The target is a bacterial thioredoxin-like fold domain-containing protein.

Target sequence: MKIQIVSPEKDAVFQTVLRSVLLAIHELQIDATVDEITKLEEVTGFPVTTYPAVYIDSKLQCEGHSLTLTDAKHFIRKALQMKNGDQNE

Starting nanobody, numbered sequentially along the chain: EVQLVESGGGLVQAGESLRLSCAASGSLSSVLLAGWYRQPPGKQREGVAAIFADGEPAYAESVKGRFAISKANAKNTVYLQMNSLRPEDTAVYYCKVYTDRGTYWGQGTQVTVSS

Predicted structure:
């Protein structure tokens, strides 16, 4: 699983999102790579215009606000279901 | 590439303390999160404690106030101080780190707490 957190600034909201994601993968016991995308030339390669944005396996999960531990776990669990081929839609 | 070696496990009486160490073969400065897990006999492995790159800790509810996680970047080591041990803390304890290049596990160290 690859998780990307995209933001041009490492502000307090970015840090809260990063901590929620890291703690979520810890509690769910997920082997994942977490990538902080904060260099301007890399950030502009993403289509989002509000930050921070969270991508899991190249799919946008949320943008433009803080993220709770509960929400981070929800997005990660959903991504695991889709990766396991449980896709009825 | 990071290799992790846990140490400090053993047999103790209820109410006693142990300190676990997790020595890394690489720099901990690239680590986003380091954590401890435990697997009680016949049970699922569970998270115990984590420490973020900036040194802020997080704990499972069952160990808050009794366990303390810390790290010493100069020694490339993560510690778990376990106080007021109970028989239900008996488990194999594993260290795990999350880096920008992947996740790495230690081999585990046995902790046994007798009543």
């Amino acid at each position: 699983m690859k998780i990307q957190i995209v933001s041009p600034e490492k502000d307090a909201v970015f840090q809260t999102v990063l901590r929620s994601v890291l703690l979520a993968i810890h509690e769910l016991q997920i082997d994942a790579t977490v990538d902080e995308i904060t260099k301007l030339e890399e950030v502009t390669g993403f289509p989002v215009t509000t930050y921070p944005a969270v991508y899991i396996d190249s799919k946008l999960q949320c943008e433009g606000h803080s993220l709770t531990l509960t929400d981070a776990k929800h997005f990660i669990r959903k991504a695991l279901q889709m990766k396991n081929g449980d896709q009825n839609e | 590439e990071v290799q992790l070696v846990e140490s400090g496990g053993g047999l103790v009486q209820a109410g006693e303390s142990l300190r676990l160490s997790c020595a890394a073969s690489g720099s901990l400065s690239s680590v986003l999160l380091a954590g401890w897990y435990r697997q009680p006999p016949g049970k699922q492995r569970e998270g115990v404690a984590a420490i973020f790159a900036d040194g802020e800790p997080a704990y499972a509810e069952s160990v808050k106030g009794r366990f303390a996680i810390s790290k010493a970047n100069a020694k490339n080591t993560v510690y778990l101080q376990m106080n007021s041990l109970r028989p239900e803390d008996t488990a194999v304890y594993y260290c795990k780190v999350y880096t920008d290049r992947g996740t790495y596990w230690g081999q585990g160290t046995q902790v046994t707490v007798s009543s």

Every structure and effect described here comes from computational prediction, not from measurement.

The binder's K96, in CDR3, forms a salt bridge with target D31 and a hydrogen bond to the backbone of target I30. Is K96F predicted to help or hurt?

Result: It hurts, and the variant cannot be placed reliably on the target. Phenylalanine offers neither a charge nor a hydrogen-bond donor, which probably leaves D31 without an important partner.

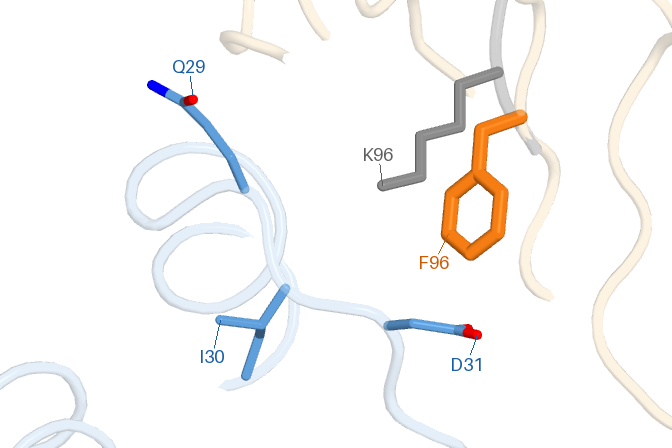
K96F beside target Q29, I30 and D31, with the old side chain in gray, the new one in orange and target residues in blue. Here and below, any dashes link polar atoms that lie close in one sampled model; a bond that most other predictions lack is treated as absent in the text.

The binder's E56, in CDR2, makes a salt bridge with target R19. How does E56D compare with the parent, the best design so far?

Result: It probably matches the parent, which stays in place. Aspartate keeps the salt bridge, suggesting that the long, flexible arginine can reach a shorter partner.

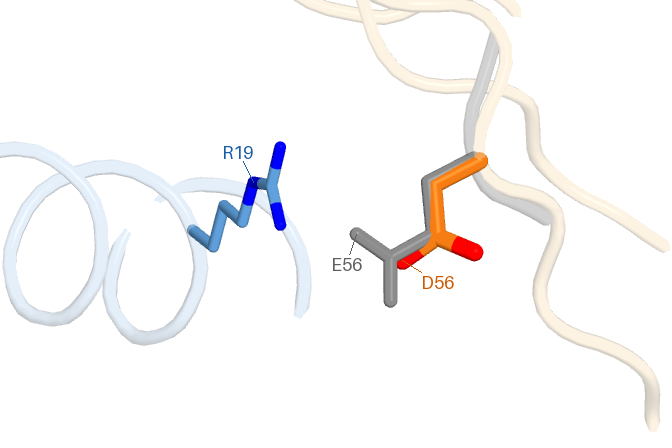
E56D with target R19.

In CDR3, the binder's T103 rests against target D31 and hydrogen-bonds to it. How does T103S affect predicted affinity?

Result: The variant outperforms the parent and takes its place. Serine keeps the hydrogen bond without the close packing, and binder A58 loses touch with target L23. The hydroxyl may sit more easily beside the acid without threonine's methyl group.

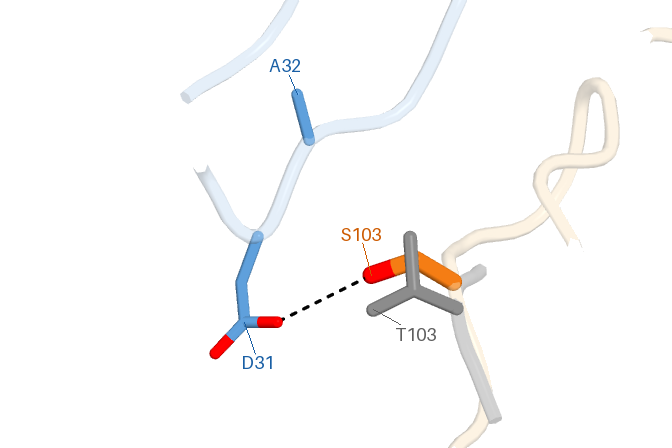
T103S with target D31 and A32.

The binder's F52, in CDR2, lies against R19 and L22 on the target's helix. Would F52L impair recognition?

Result: Yes, predicted recognition suffers, and the edit is dropped. Leucine touches the same residues, and binder L33 and A58 both gain contact with target L23. The broader ring may cover the helix better in this parent, though the contacts do not explain the loss.

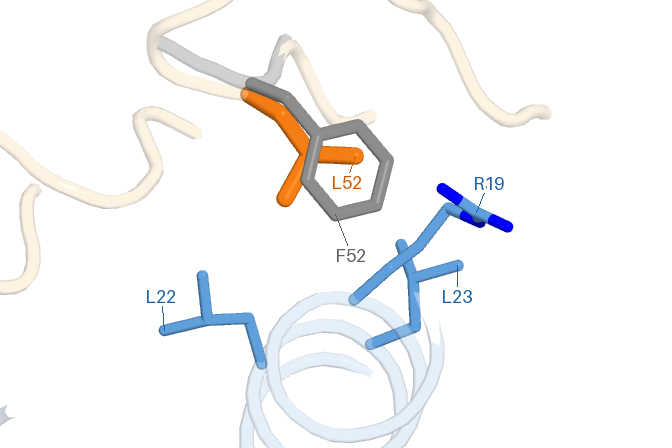
F52L with target R19, L22 and L23.

The binder's Y98, in CDR3, nestles against target I25 and H26 and hydrogen-bonds to the backbone of I25 and I30. Does Y98W make a weaker binder?

Result: Yes, it is predicted to be weaker. Tryptophan keeps the packing and the bond to I30 but not the bond to I25. Binder Y37 loses its bond to the H26 side chain and K96 its bond to I30, while binder A49 gains a backbone bond to H26. The larger ring seems to unsettle its neighbours.

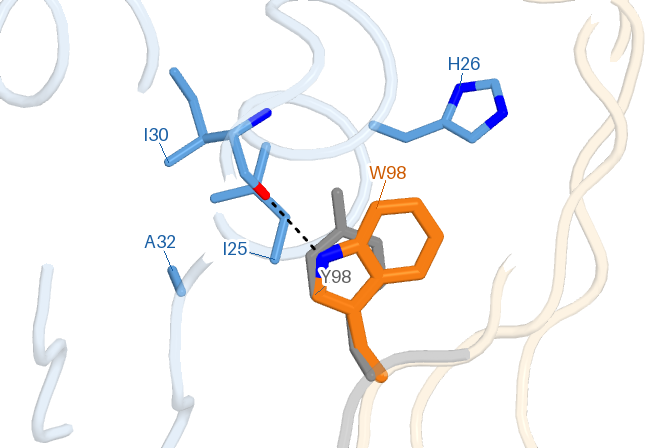
Y98W with target I25, H26, I30 and A32.

In CDR1, the binder's L33 touches target L22 and H26. Is predicted binding preserved with L33I?

Result: No, it is reduced. Isoleucine keeps L22 but loses H26. Elsewhere, binder W105 loses a hydrogen bond to target D31, and binder A58 regains target L23. Branching nearer the backbone probably gives the wrong shape to span both helix residues.

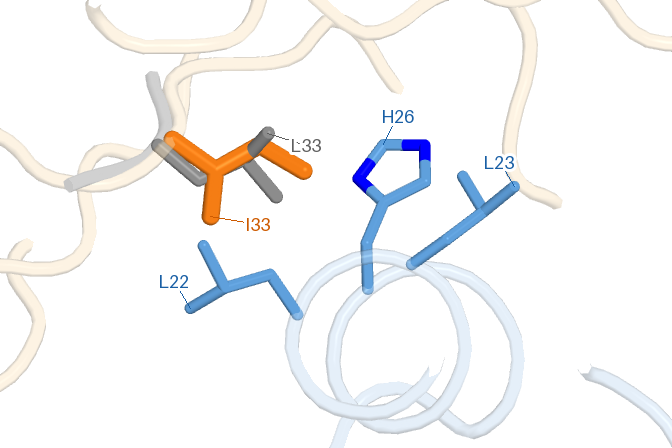
L33I with target L22, L23 and H26.

The binder's G35, in CDR1, only grazes target H26. Is G35E expected to help or hurt?

Result: It hurts badly, leaving no dependable binding arrangement. Glycine likely leaves room for H26, whereas glutamate would crowd it and bring negative charge near target E27.

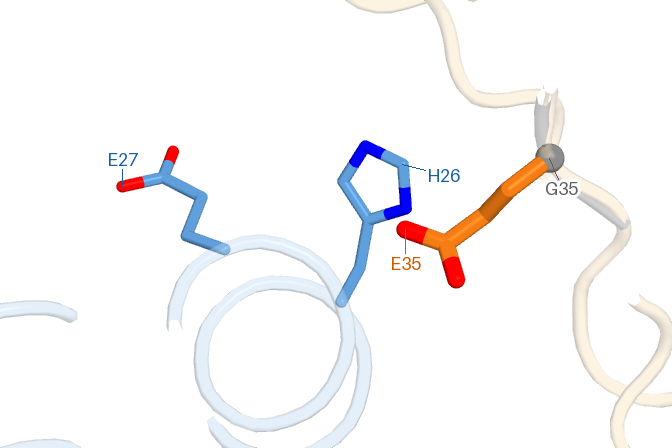
G35E laid onto the parent's pose, with target H26 and E27.

The binder's S103 hydrogen-bonds to target D31. How does S103H compare with the parent?

Result: It probably underperforms, so serine stays. Histidine leans on target D31 and A32 but makes no hydrogen bond. With serine ahead of both threonine and histidine, a small side chain seems to suit this spot.

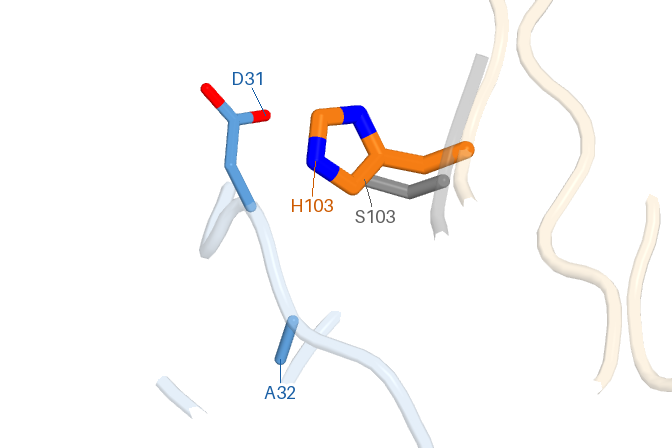
S103H with target D31 and A32.

The binder's S30, in CDR1, has no lasting contact with the target. What does S30R do to predicted affinity?

Result: It matches the parent closely and is not kept. Arginine forms a salt bridge with target E36 but also approaches the positive target K10, so attraction and repulsion may cancel.

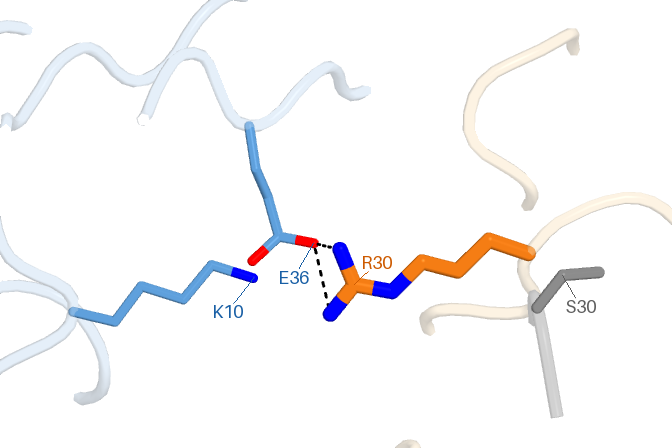
S30R with target K10 and E36.

E56S removes the binder charge that pairs with target R19. Would it impair recognition?

Result: No, predicted recognition stays steady, and the parent remains. Serine hydrogen-bonds to R19 instead. Since glutamate, aspartate and serine perform alike, a polar partner appears to be enough.

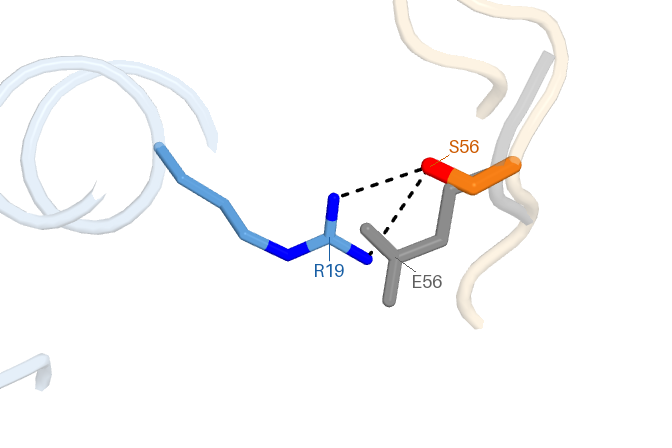
E56S with target R19.

In CDR3, the binder's R101 just brushes target T33. Does R101N weaken binding?

Result: No, predicted binding is about the same, and the edit is set aside. Asparagine is equally marginal to T33, so this side chain probably contributes little.

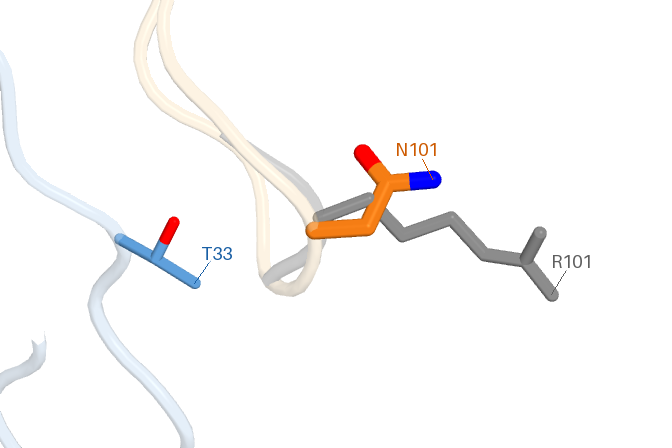
R101N with target T33.

Y98S replaces the binder tyrosine that lies against target I25 and H26 and bonds to the backbone of I25 and I30. Is predicted binding preserved?

Result: No, it falls sharply, and no trustworthy complex emerges. Serine has a hydroxyl, but presumably can neither reach the target backbone nor fill the ring's space.

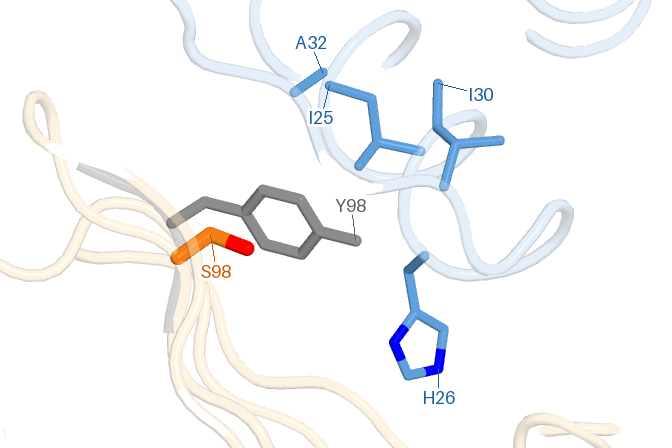
Y98S with target I25, H26, I30 and A32.

The binder's L32, in CDR1, sits against L22 on the target's helix and V34 on its strand. Is L32W predicted to help or hurt?

Result: It hurts greatly, and the binder's placement becomes uncertain. Tryptophan is also hydrophobic, but is probably too bulky for the space between helix and strand.

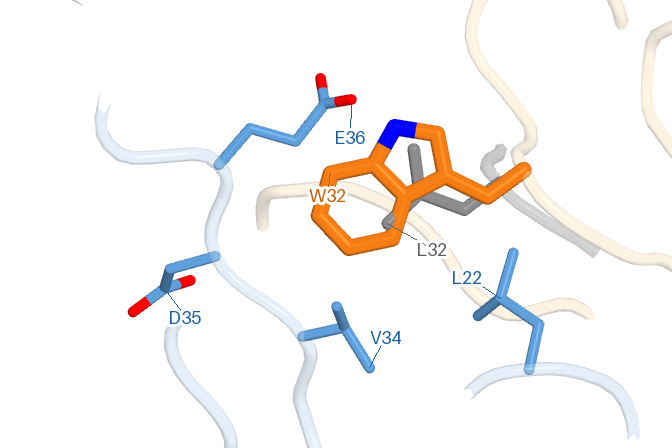
L32W with target L22, V34, D35 and E36.

F52Y adds a hydroxyl to the binder ring that covers target R19 and L22. How does it compare with the parent?

Result: It probably underperforms, so phenylalanine stays. Tyrosine retains the packing and adds a hydrogen bond to the R19 backbone. The contacts do not explain the drop, though the cost of burying a polar group may outweigh the new bond.

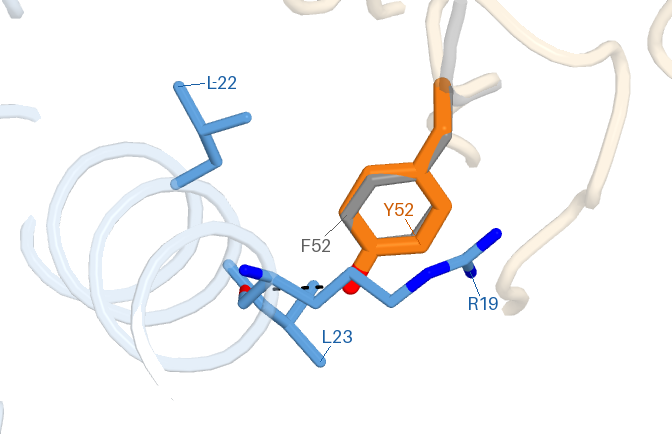
F52Y with target R19, L22 and L23.

The binder's G102, in CDR3, makes only glancing contact with target A32 and T33. How does G102P affect predicted affinity?

Result: It far outperforms the parent and is carried forward alongside T103S. Proline rests on target T33. Binder D100 gains a backbone-to-backbone hydrogen bond with target V34 and contact with D35, while binder K96 settles against target D31.

Some hydrogen bonds disappear: binder Y37 to the H26 backbone, K96 to the I30 backbone, and S103 to D31. Proline restricts backbone motion, so it may hold CDR3 in a shape that pairs with the target's strand, more than repaying those losses.

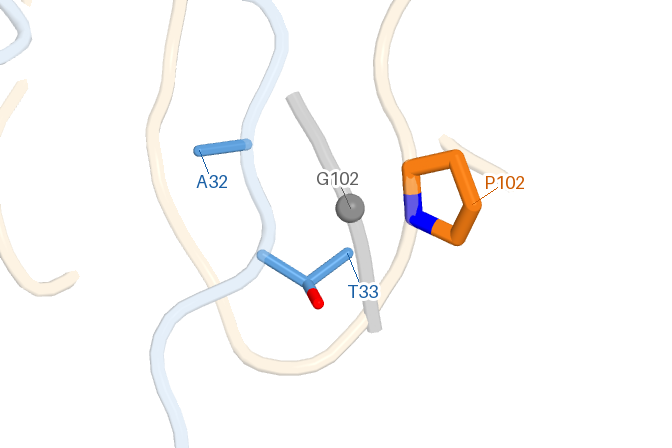
G102P with target A32 and T33.

In this parent, binder Y98 still touches target I25 and H26 and bonds to the backbone of I25 and I30. Would Y98W impair recognition here?

Result: Yes, the predicted impairment is large. Tryptophan again loses the bond to I25. Binder Y37 trades its bond to the H26 side chain for one to the backbone, and binder K96 no longer presses against target D31. A stiffer loop may be less able to accommodate the larger ring.

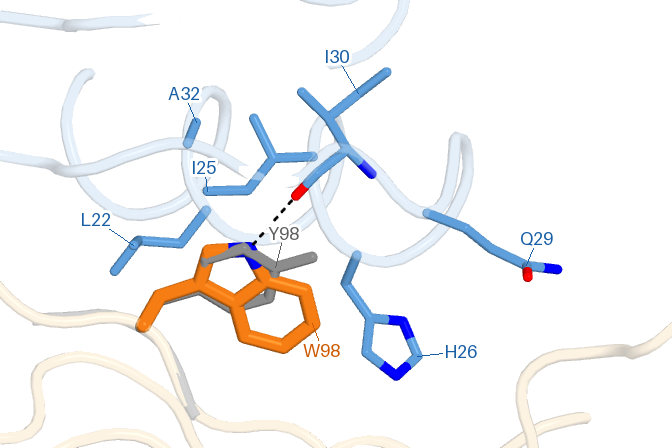
Y98W with target L22, I25, H26, Q29, I30 and A32.

The binder's F52 now touches target L23 as well as R19 and L22. Does F52L weaken this parent?

Result: No, predicted binding is essentially unchanged, and the edit is not kept. Leucine holds R19 and L22, while binder L33 picks up L23. The same edit hurt earlier, so a better-seated CDR3 may make the ring less necessary.

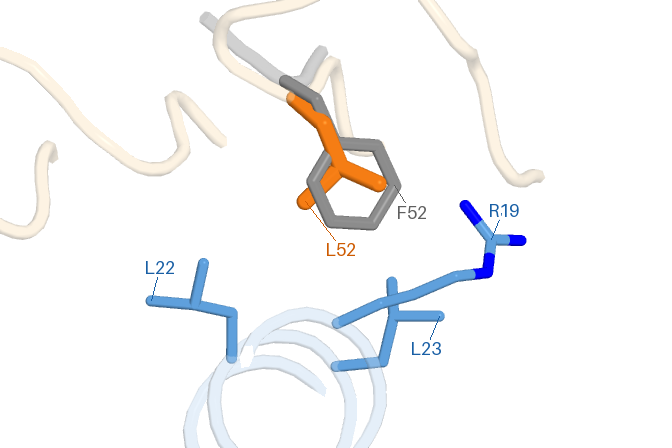
F52L with target R19, L22 and L23.

The best design overall carries G102P and T103S. It is predicted to bind far better than the starting nanobody, with moderate confidence in the modelled interface.

Final sequence: EVQLVESGGGLVQAGESLRLSCAASGSLSSVLLAGWYRQPPGKQREGVAAIFADGEPAYAESVKGRFAISKANAKNTVYLQMNSLRPEDTAVYYCKVYTDRPSYWGQGTQVTVSS

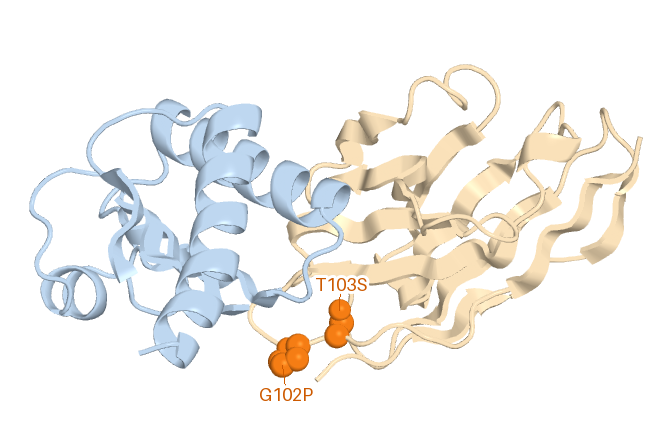
The final complex, with the target in pale blue, the binder in pale orange and the side chains that differ from the start as orange spheres.

Along the target's helix, the predictions favor closely fitted hydrophobic side chains on the binder: leucine at 32 against L22 and V34, leucine at 33 against L22 and H26, and phenylalanine at 52 over R19, L22 and L23, where leucine serves only in the proline-bearing design. Binder position 35 is best left as glycine. The binder's framework residues Y37, A50 and R45 also meet target H26 or Q29, though none was varied.

At the target's adjoining loop and strand, the predictions favor binder tyrosine at 98 for the I25 and I30 backbone, and lysine at 96 for D31. They also favor proline at 102 against T33 and a small serine at 103, with the backbone of binder T99 and D100 pairing with target V34. Binder positions 30, 56 and 101 tolerate the polar replacements tried, without gain.

The predictions argue against extra bulk at binder positions 32, 35, 98 and 103, shrinking Y98, removing the charge at 96, isoleucine at 33 and tyrosine at 52. An added hydrogen bond or salt bridge does not by itself ensure better predicted binding.